# A nanobody against a CHC2-type zinc finger protein

The target is a CHC2-type zinc finger domain-containing protein from the SAR202 cluster, possibly just one domain of it.

Target sequence: MSHDLIASIEKEIWNRCGGDPWSRNGELRFLCPAHEDTKPSARWNQQKKVWYCDACGTGGGFIDLAKRFEIETPVRTSK

Starting nanobody: DVQLQASGGGSVQAGGSLRLSCVASQNIFDNYIMGWYRQVPGSQRERVALISRYYSELAGSVEGRFTISRDNAKNSIYLQMNNLKPEDSAVYYCRAGWDDDYWGQGTQVTVSS

This is the structural model for those sequences.
Amino acid sequence: MSHDLIASIEKEIWNRCGGDPWSRNGELRFLCPAHEDTKPSARWNQQKKVWYCDACGTGGGFIDLAKRFEIETPVRTSK
Amino acid sequence: DVQLQASGGGSVQAGGSLRLSCVASQNIFDNYIMGWYRQVPGSQRERVALISRYYSELAGSVEGRFTISRDNAKNSIYLQMNNLKPEDSAVYYCRAGWDDDYWGQGTQVTVSS
């Protein structure tokens, strides 16, 4: 279910917060998966289910983020 | 003007159960990670459980005995504490957010042998 996928994504986000997870205005900060970073420059919007990195400009939807975290995503209706 | 209201503490014998409740304003409930922390005198507050819209975690010391949940209709989170042990005795605090830190008043949990 997509709800289980979102929970898996947030579990990985929480692991990348460098401490207790924190949010501002419905967004969680975390270490960007698209570049080497020691500061939590990426943002995850919980309501919109999108992410964006303020440092490198990479971002996308929750499926893109799941793939970057190597979380199994739903497959298309193919064999 | 209290933004987080916690309740449900009390005294119980070891092996017993208690349920803590925390009611938040809608803005806090909708936009912040919430959770429970506890503190014994002379120590820093320690994390017990955190919860967001989609995900939750429990501290290892309470995993399997405590559960955390949300009730979106009541803007509330709950900490169900089962199989309580004397080492769970502490003041429990509801918390929301990190940048705009909101703490409820503590509620005492006392577990007797």

The target's site combines a helical face (H3, I6, A7, E10, K11, W14) with strand and loop residues, including P21 through G26, L28, N45 through Q47, and K49. Numbering is sequential along each chain, not by an antibody scheme. All structures and outcomes here come from computational predictions of the interface, not from measurements. Each variant makes substitutions in the running best, initially the starting nanobody, and is compared with it.

Variant 1. The Y54K+Y55F variant is predicted to bind the target worse. In CDR2, Y54 lies against the target's H3, I6, E10, Q46 and K49, while Y55 covers its A7, E10, K11 and W14. The variant has no reliable placement, so its contacts are unknown. Phenylalanine keeps a ring, making the flexible, charged lysine the likelier problem.

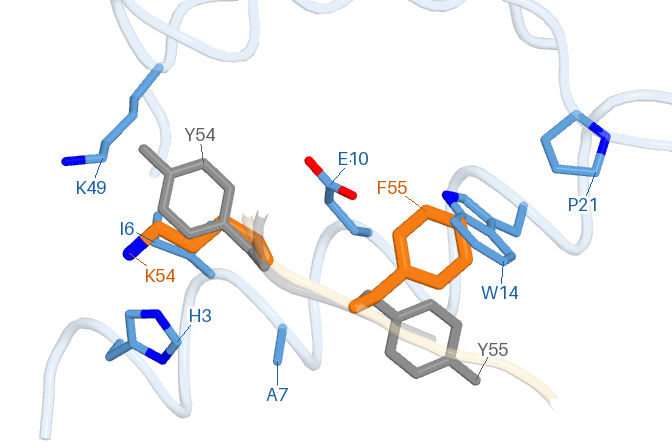
Y54K+Y55F overlaid on the earlier pose near the target's H3, I6, E10, W14 and K49, with old side chains gray, new ones orange and target residues blue. Here and below, any dashes link polar atoms that lie close in one sampled model; the text follows the consensus of the predictions, so the two can differ.

Variant 2. With E57V+D99W, the binder's predicted grip is far worse. E57 touches the target's W14, and D99 in CDR3 meets its W22 and forms a salt bridge with its R24. Tryptophan cannot keep that charge pairing, which may contribute, but the model offers no dependable pose to check.

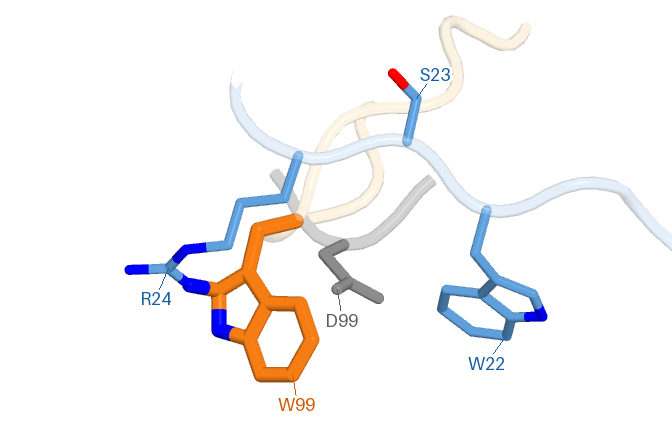
D99W beside the target's W22, S23 and R24.

Variant 3. I'd call I33V+S56I a clear loser for predicted binding, by a large margin. I33 in CDR1 nestles among the target's W14, P21 and L28, while S56 only grazes W14. Valine might underfill that hydrophobic patch, or isoleucine might crowd CDR2. The uncertain docking leaves both possibilities open.

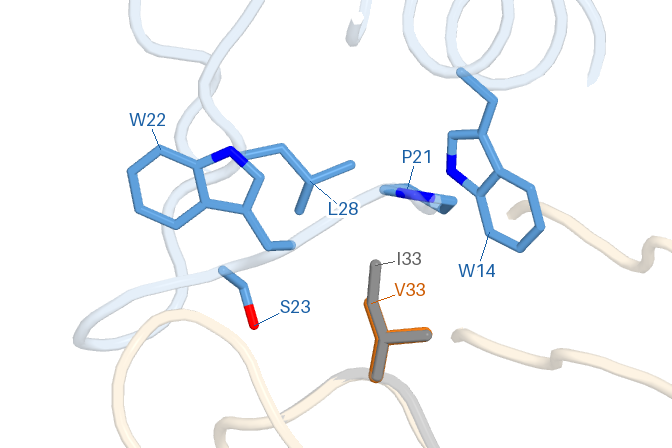
I33V overlaid on the earlier pose near the target's W14, P21 and L28.

Variant 4. The I51R+Y55L variant is expected to engage the target less strongly than the running best. I51 hardly reaches the target's W14, but Y55 spreads across its helix. Leucine lacks that flat ring, and arginine puts charge at a hydrophobic position. Either could explain why no convincing pose emerges.

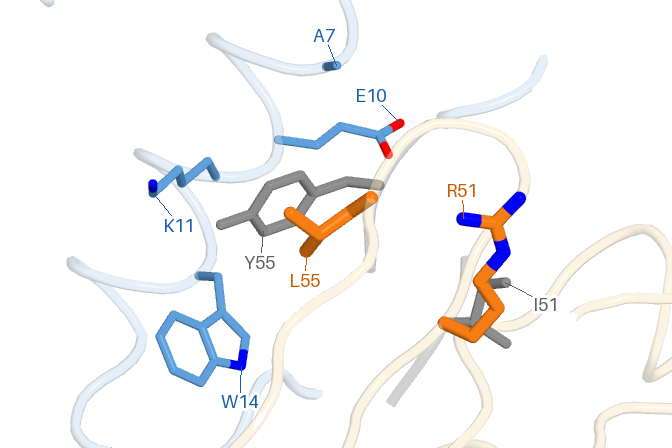
I51R+Y55L near the target's A7, E10, K11 and W14.

Variant 5. The L50Y+S56G variant probably binds worse, according to the model. L50 rests on the target's W14 and P21, where tyrosine may be too bulky. Glycine removes a side chain with little contact but could loosen CDR2. The new arrangement is too uncertain to tell.

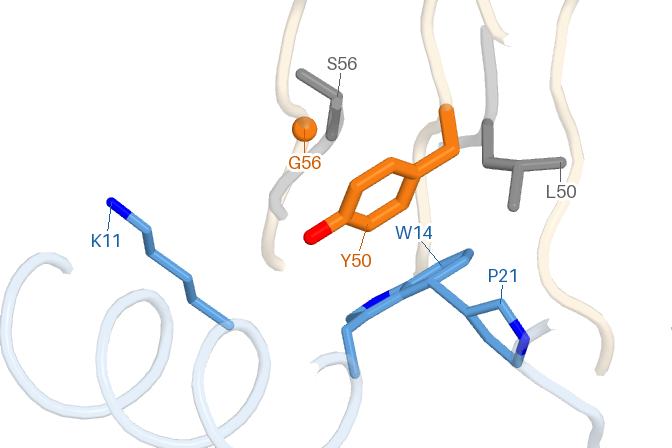
L50Y+S56G near the target's K11, W14 and P21.

Variant 6. With L50A+Y54K, the modelled grip is worse, and the binder finds no settled position. Alanine removes most of the side chain that meets the target's W14 and P21, and lysine again replaces the ring by its H3 and I6. Y54K has now appeared in two weaker variants, though never alone. The starting nanobody remains the running best.

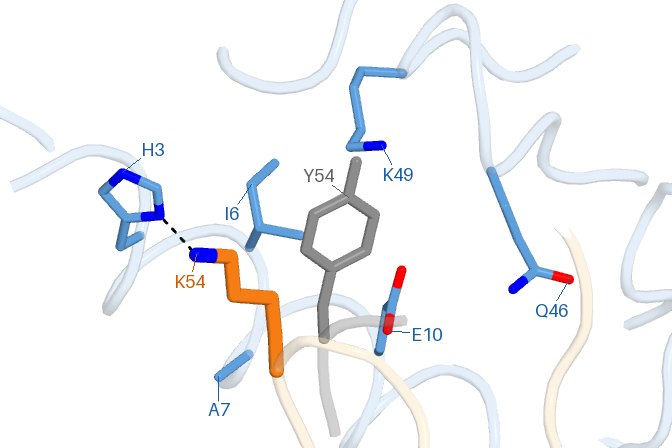
Y54K among the target's H3, I6, A7, E10, Q46 and K49.

Variant 7. I'd call L50V+S52L a winner for predicted binding. V50 keeps the target's W14 but releases its P21, and L52 leans against its E10, where serine made a hydrogen bond. The backbones of binder R53 and Y54 now hydrogen-bond to E10, and Y54 also reaches the target's A7. Binder I33 loses P21, while framework residues Y37 and R47 lose their hydrogen bond and salt bridge to the target's D20. A closer fit of CDR2 to the helix seems to outweigh those losses. The pair carries forward into the running best.

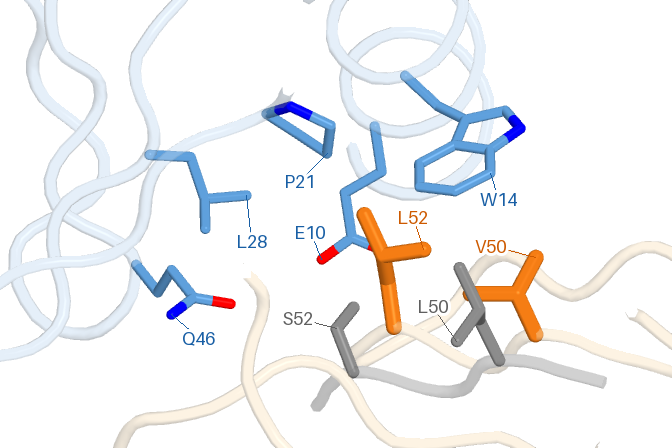
L50V+S52L beside the target's E10, W14 and P21.

Variant 8. The Y55K+E57S variant is predicted to engage the target far less strongly than the running best. Y55 covers the helix, and E57 now hydrogen-bonds to the target's W14. Lysine gives up the ring and may repel the target's K11, while serine may be too short to reach W14. No trustworthy pose confirms either idea.

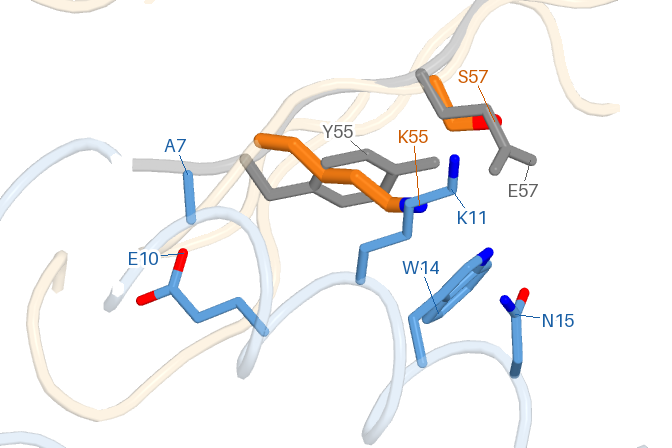
Y55K+E57S overlaid on the earlier pose near the target's A7, E10, K11 and W14.

Variant 9. The L52R+E57P variant is expected to bind far worse, and its placement is unresolved. Arginine might seem a natural partner for the target's E10, but it may not fit where L52 sits. Proline also removes the side chain that bonds to the target's W14 and restricts the backbone, so the charge alone cannot be judged.

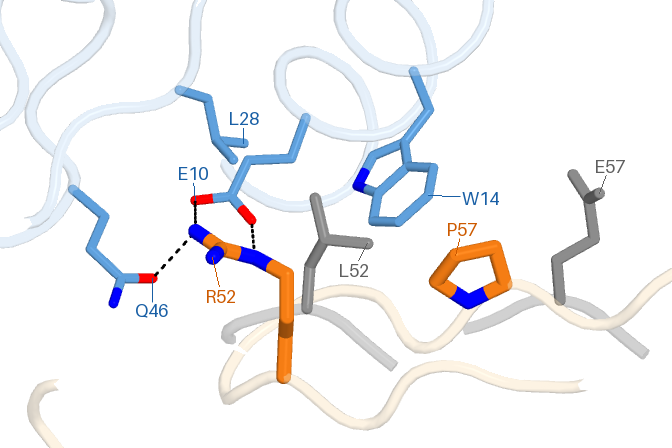
L52R+E57P near the target's E10, W14, L28 and Q46.

Variant 10. With I33L+L52S, the computed grip is far worse. I33 contacts the target's L28, and leucine branches differently despite its equal size. Restoring serine at 52 removes the hydrophobic contact with the target's E10. This may undo the fit of variant 7, although the model cannot place the binder reliably.

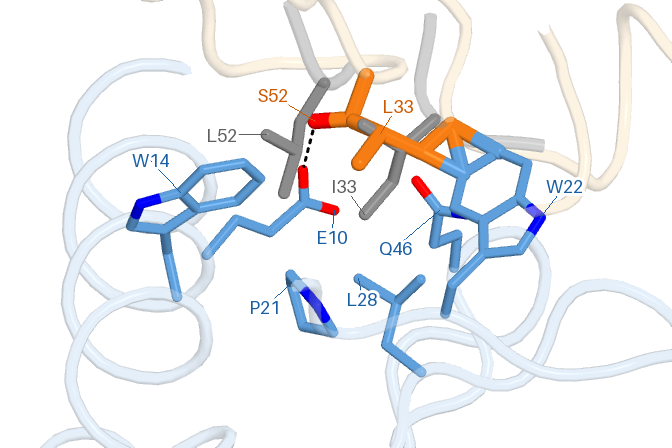
I33L+L52S near the target's E10, W14 and L28.

Variant 11. I'd call D30N+N31Q neutral for predicted binding. In CDR1, D30 only brushes the target's Q47, and N30 makes no lasting contact. Q31 keeps both N31's contact with the target's G26 and its backbone hydrogen bond to Q46, which plausibly explains the tolerance. The running best is unchanged.

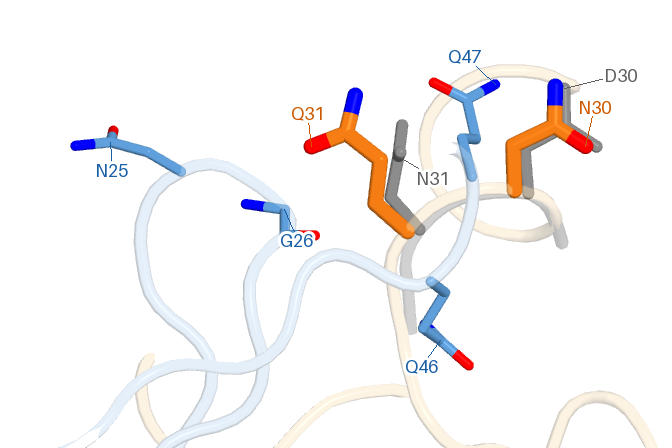
D30N+N31Q near the target's N25, G26, Q46 and Q47.

Variant 12. The I51L+W98Y variant is predicted to engage the target more strongly than the running best. Position 51 has no consistent target contact before or after. In CDR3, W98 lies on the target's W14 and P21, whereas Y98 lies along its N25 and G26. Binder L52 gains W14, and R53 gains contact and a backbone hydrogen bond with the target's Q46. The smaller ring may let the loops settle better, though L51 could contribute indirectly. Both substitutions are kept.

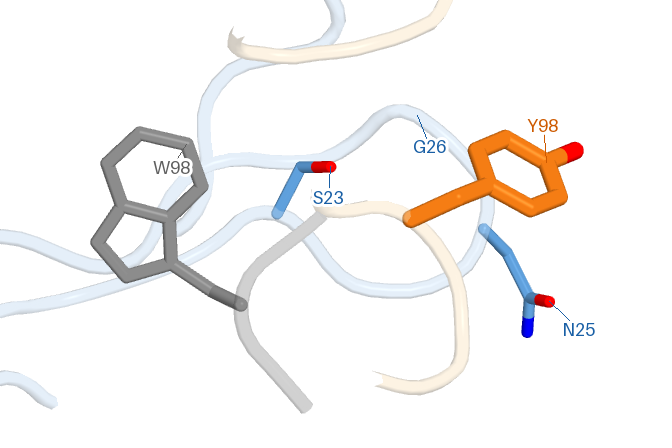
W98Y, with the old binder overlaid on the new pose, near the target's S23, N25 and G26.

Variant 13. The L52V+Y54N variant binds far worse in the prediction, with no credible pose. L52 spans the target's E10 and W14, and Y54 covers its H3, I6, A7 and E10. Both replacements are smaller, so they probably leave the helix poorly covered.

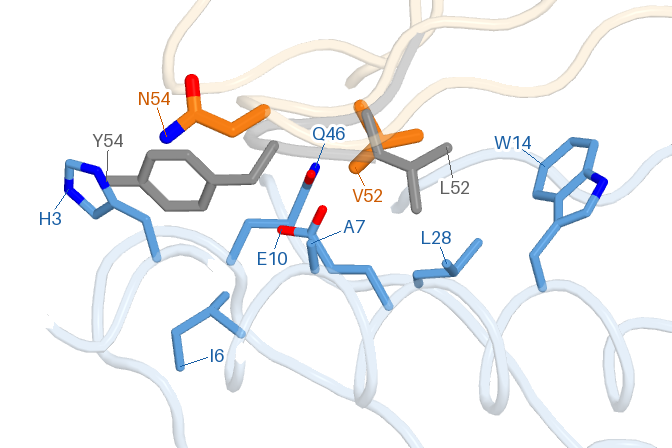
L52V+Y54N overlaid on the earlier pose near the target's H3, I6, A7, E10 and W14.

Variant 14. With L52H+R95L, the expected grip is far worse. Histidine puts a polar ring where leucine meets the target's E10 and W14. In CDR3, R95 touches the target's W22 and forms a salt bridge with its D20, which leucine cannot make. The docking is too doubtful to separate these costs.

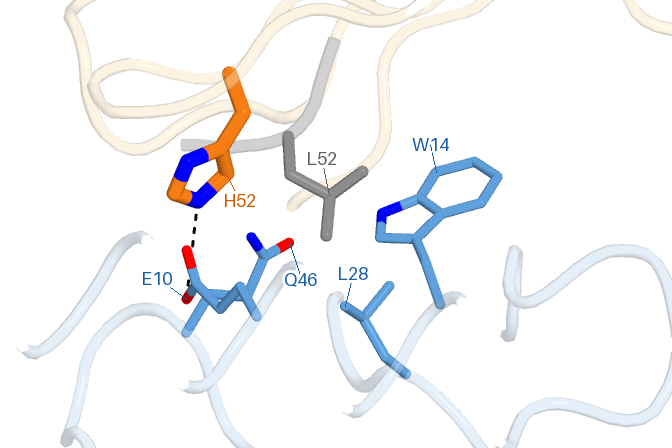
L52H near the target's E10, W14, L28 and Q46.

Variant 15. I'd call R53T+Y55E a heavy loser for predicted binding. Threonine removes a positive charge near the target's K49, but also the long side chain beside its Q46. Glutamate replaces the Y55 ring with negative charge close to the target's E10. Lost packing and repulsion are plausible causes, though the binder's position is undetermined.

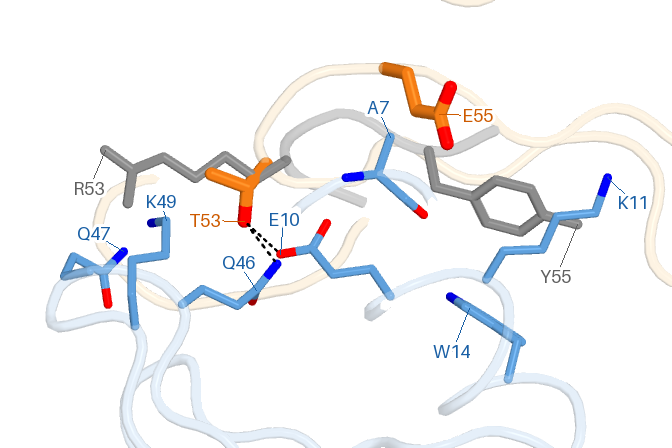
R53T+Y55E near the target's E10, K11, W14, Q46 and K49.

Variant 16. The Y55F+G97L variant is predicted to engage the target more strongly than the running best. F55 retains tyrosine's helix contacts and backbone bond to the target's E10, so the hydroxyl appears dispensable. L97 loses glycine's backbone bond to the target's S23 and only skims its P21 and W22. Binder N31 and D99 gain hydrogen bonds to the target's N45 and S23, respectively, and I33 trades the target's W22 for W14. These shifts may explain the gain, but neither substitution is isolated. Y55F also appeared in the weaker variant 1, with another partner and background. Both substitutions are kept.

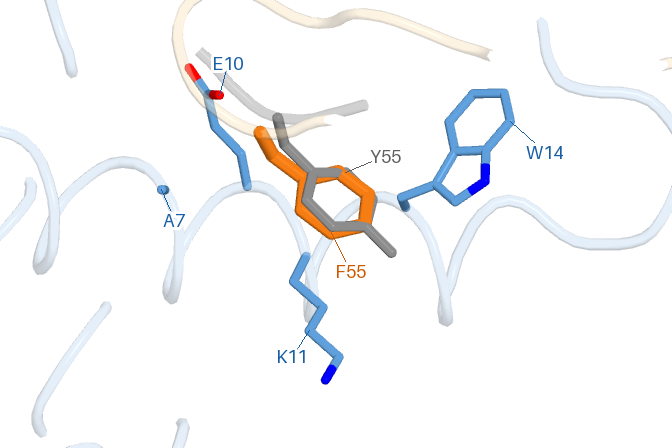
Y55F beside the target's A7, E10, K11 and W14.

The overall best is variant 16, carrying L50V+I51L+S52L+Y55F+G97L+W98Y. It is predicted to bind far better than the starting nanobody, with moderate confidence in the modelled interface.

Final nanobody: DVQLQASGGGSVQAGGSLRLSCVASQNIFDNYIMGWYRQVPGSQRERVAVLLRYFSELAGSVEGRFTISRDNAKNSIYLQMNNLKPEDSAVYYCRALYDDDYWGQGTQVTVSS

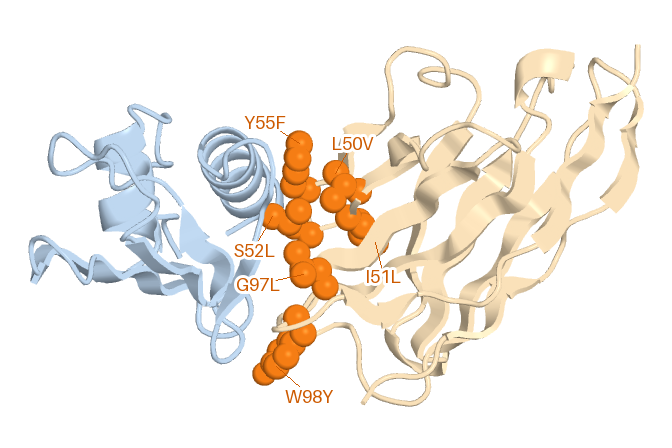
The whole final complex, with the target pale blue, the binder pale orange and side chains that differ from the start as orange spheres.

The predictions favor a hydrophobic CDR2 surface against the target's helix: aromatic rings at binder positions 54 and 55, leucine at 52, and V50 joining CDR1's I33 around the target's W14. The target's E10 is met by backbone hydrogen bonds from binder residues 53 through 55.

Around the target's loops, the favored contacts are more polar. Binder N31, Y32 and R53 hydrogen-bond to its Q46, while Y98 and D99 engage its S23 through G26 stretch. Positions 30 and 31 tolerate the conservative changes tried.

The predictions discourage charged or smaller nonaromatic residues at 54 and 55, replacing L52 or I33, and removing the charged side chains at 57, 95 or 99. Because every substitution came with a partner, these are patterns across variants rather than proven effects of single residues.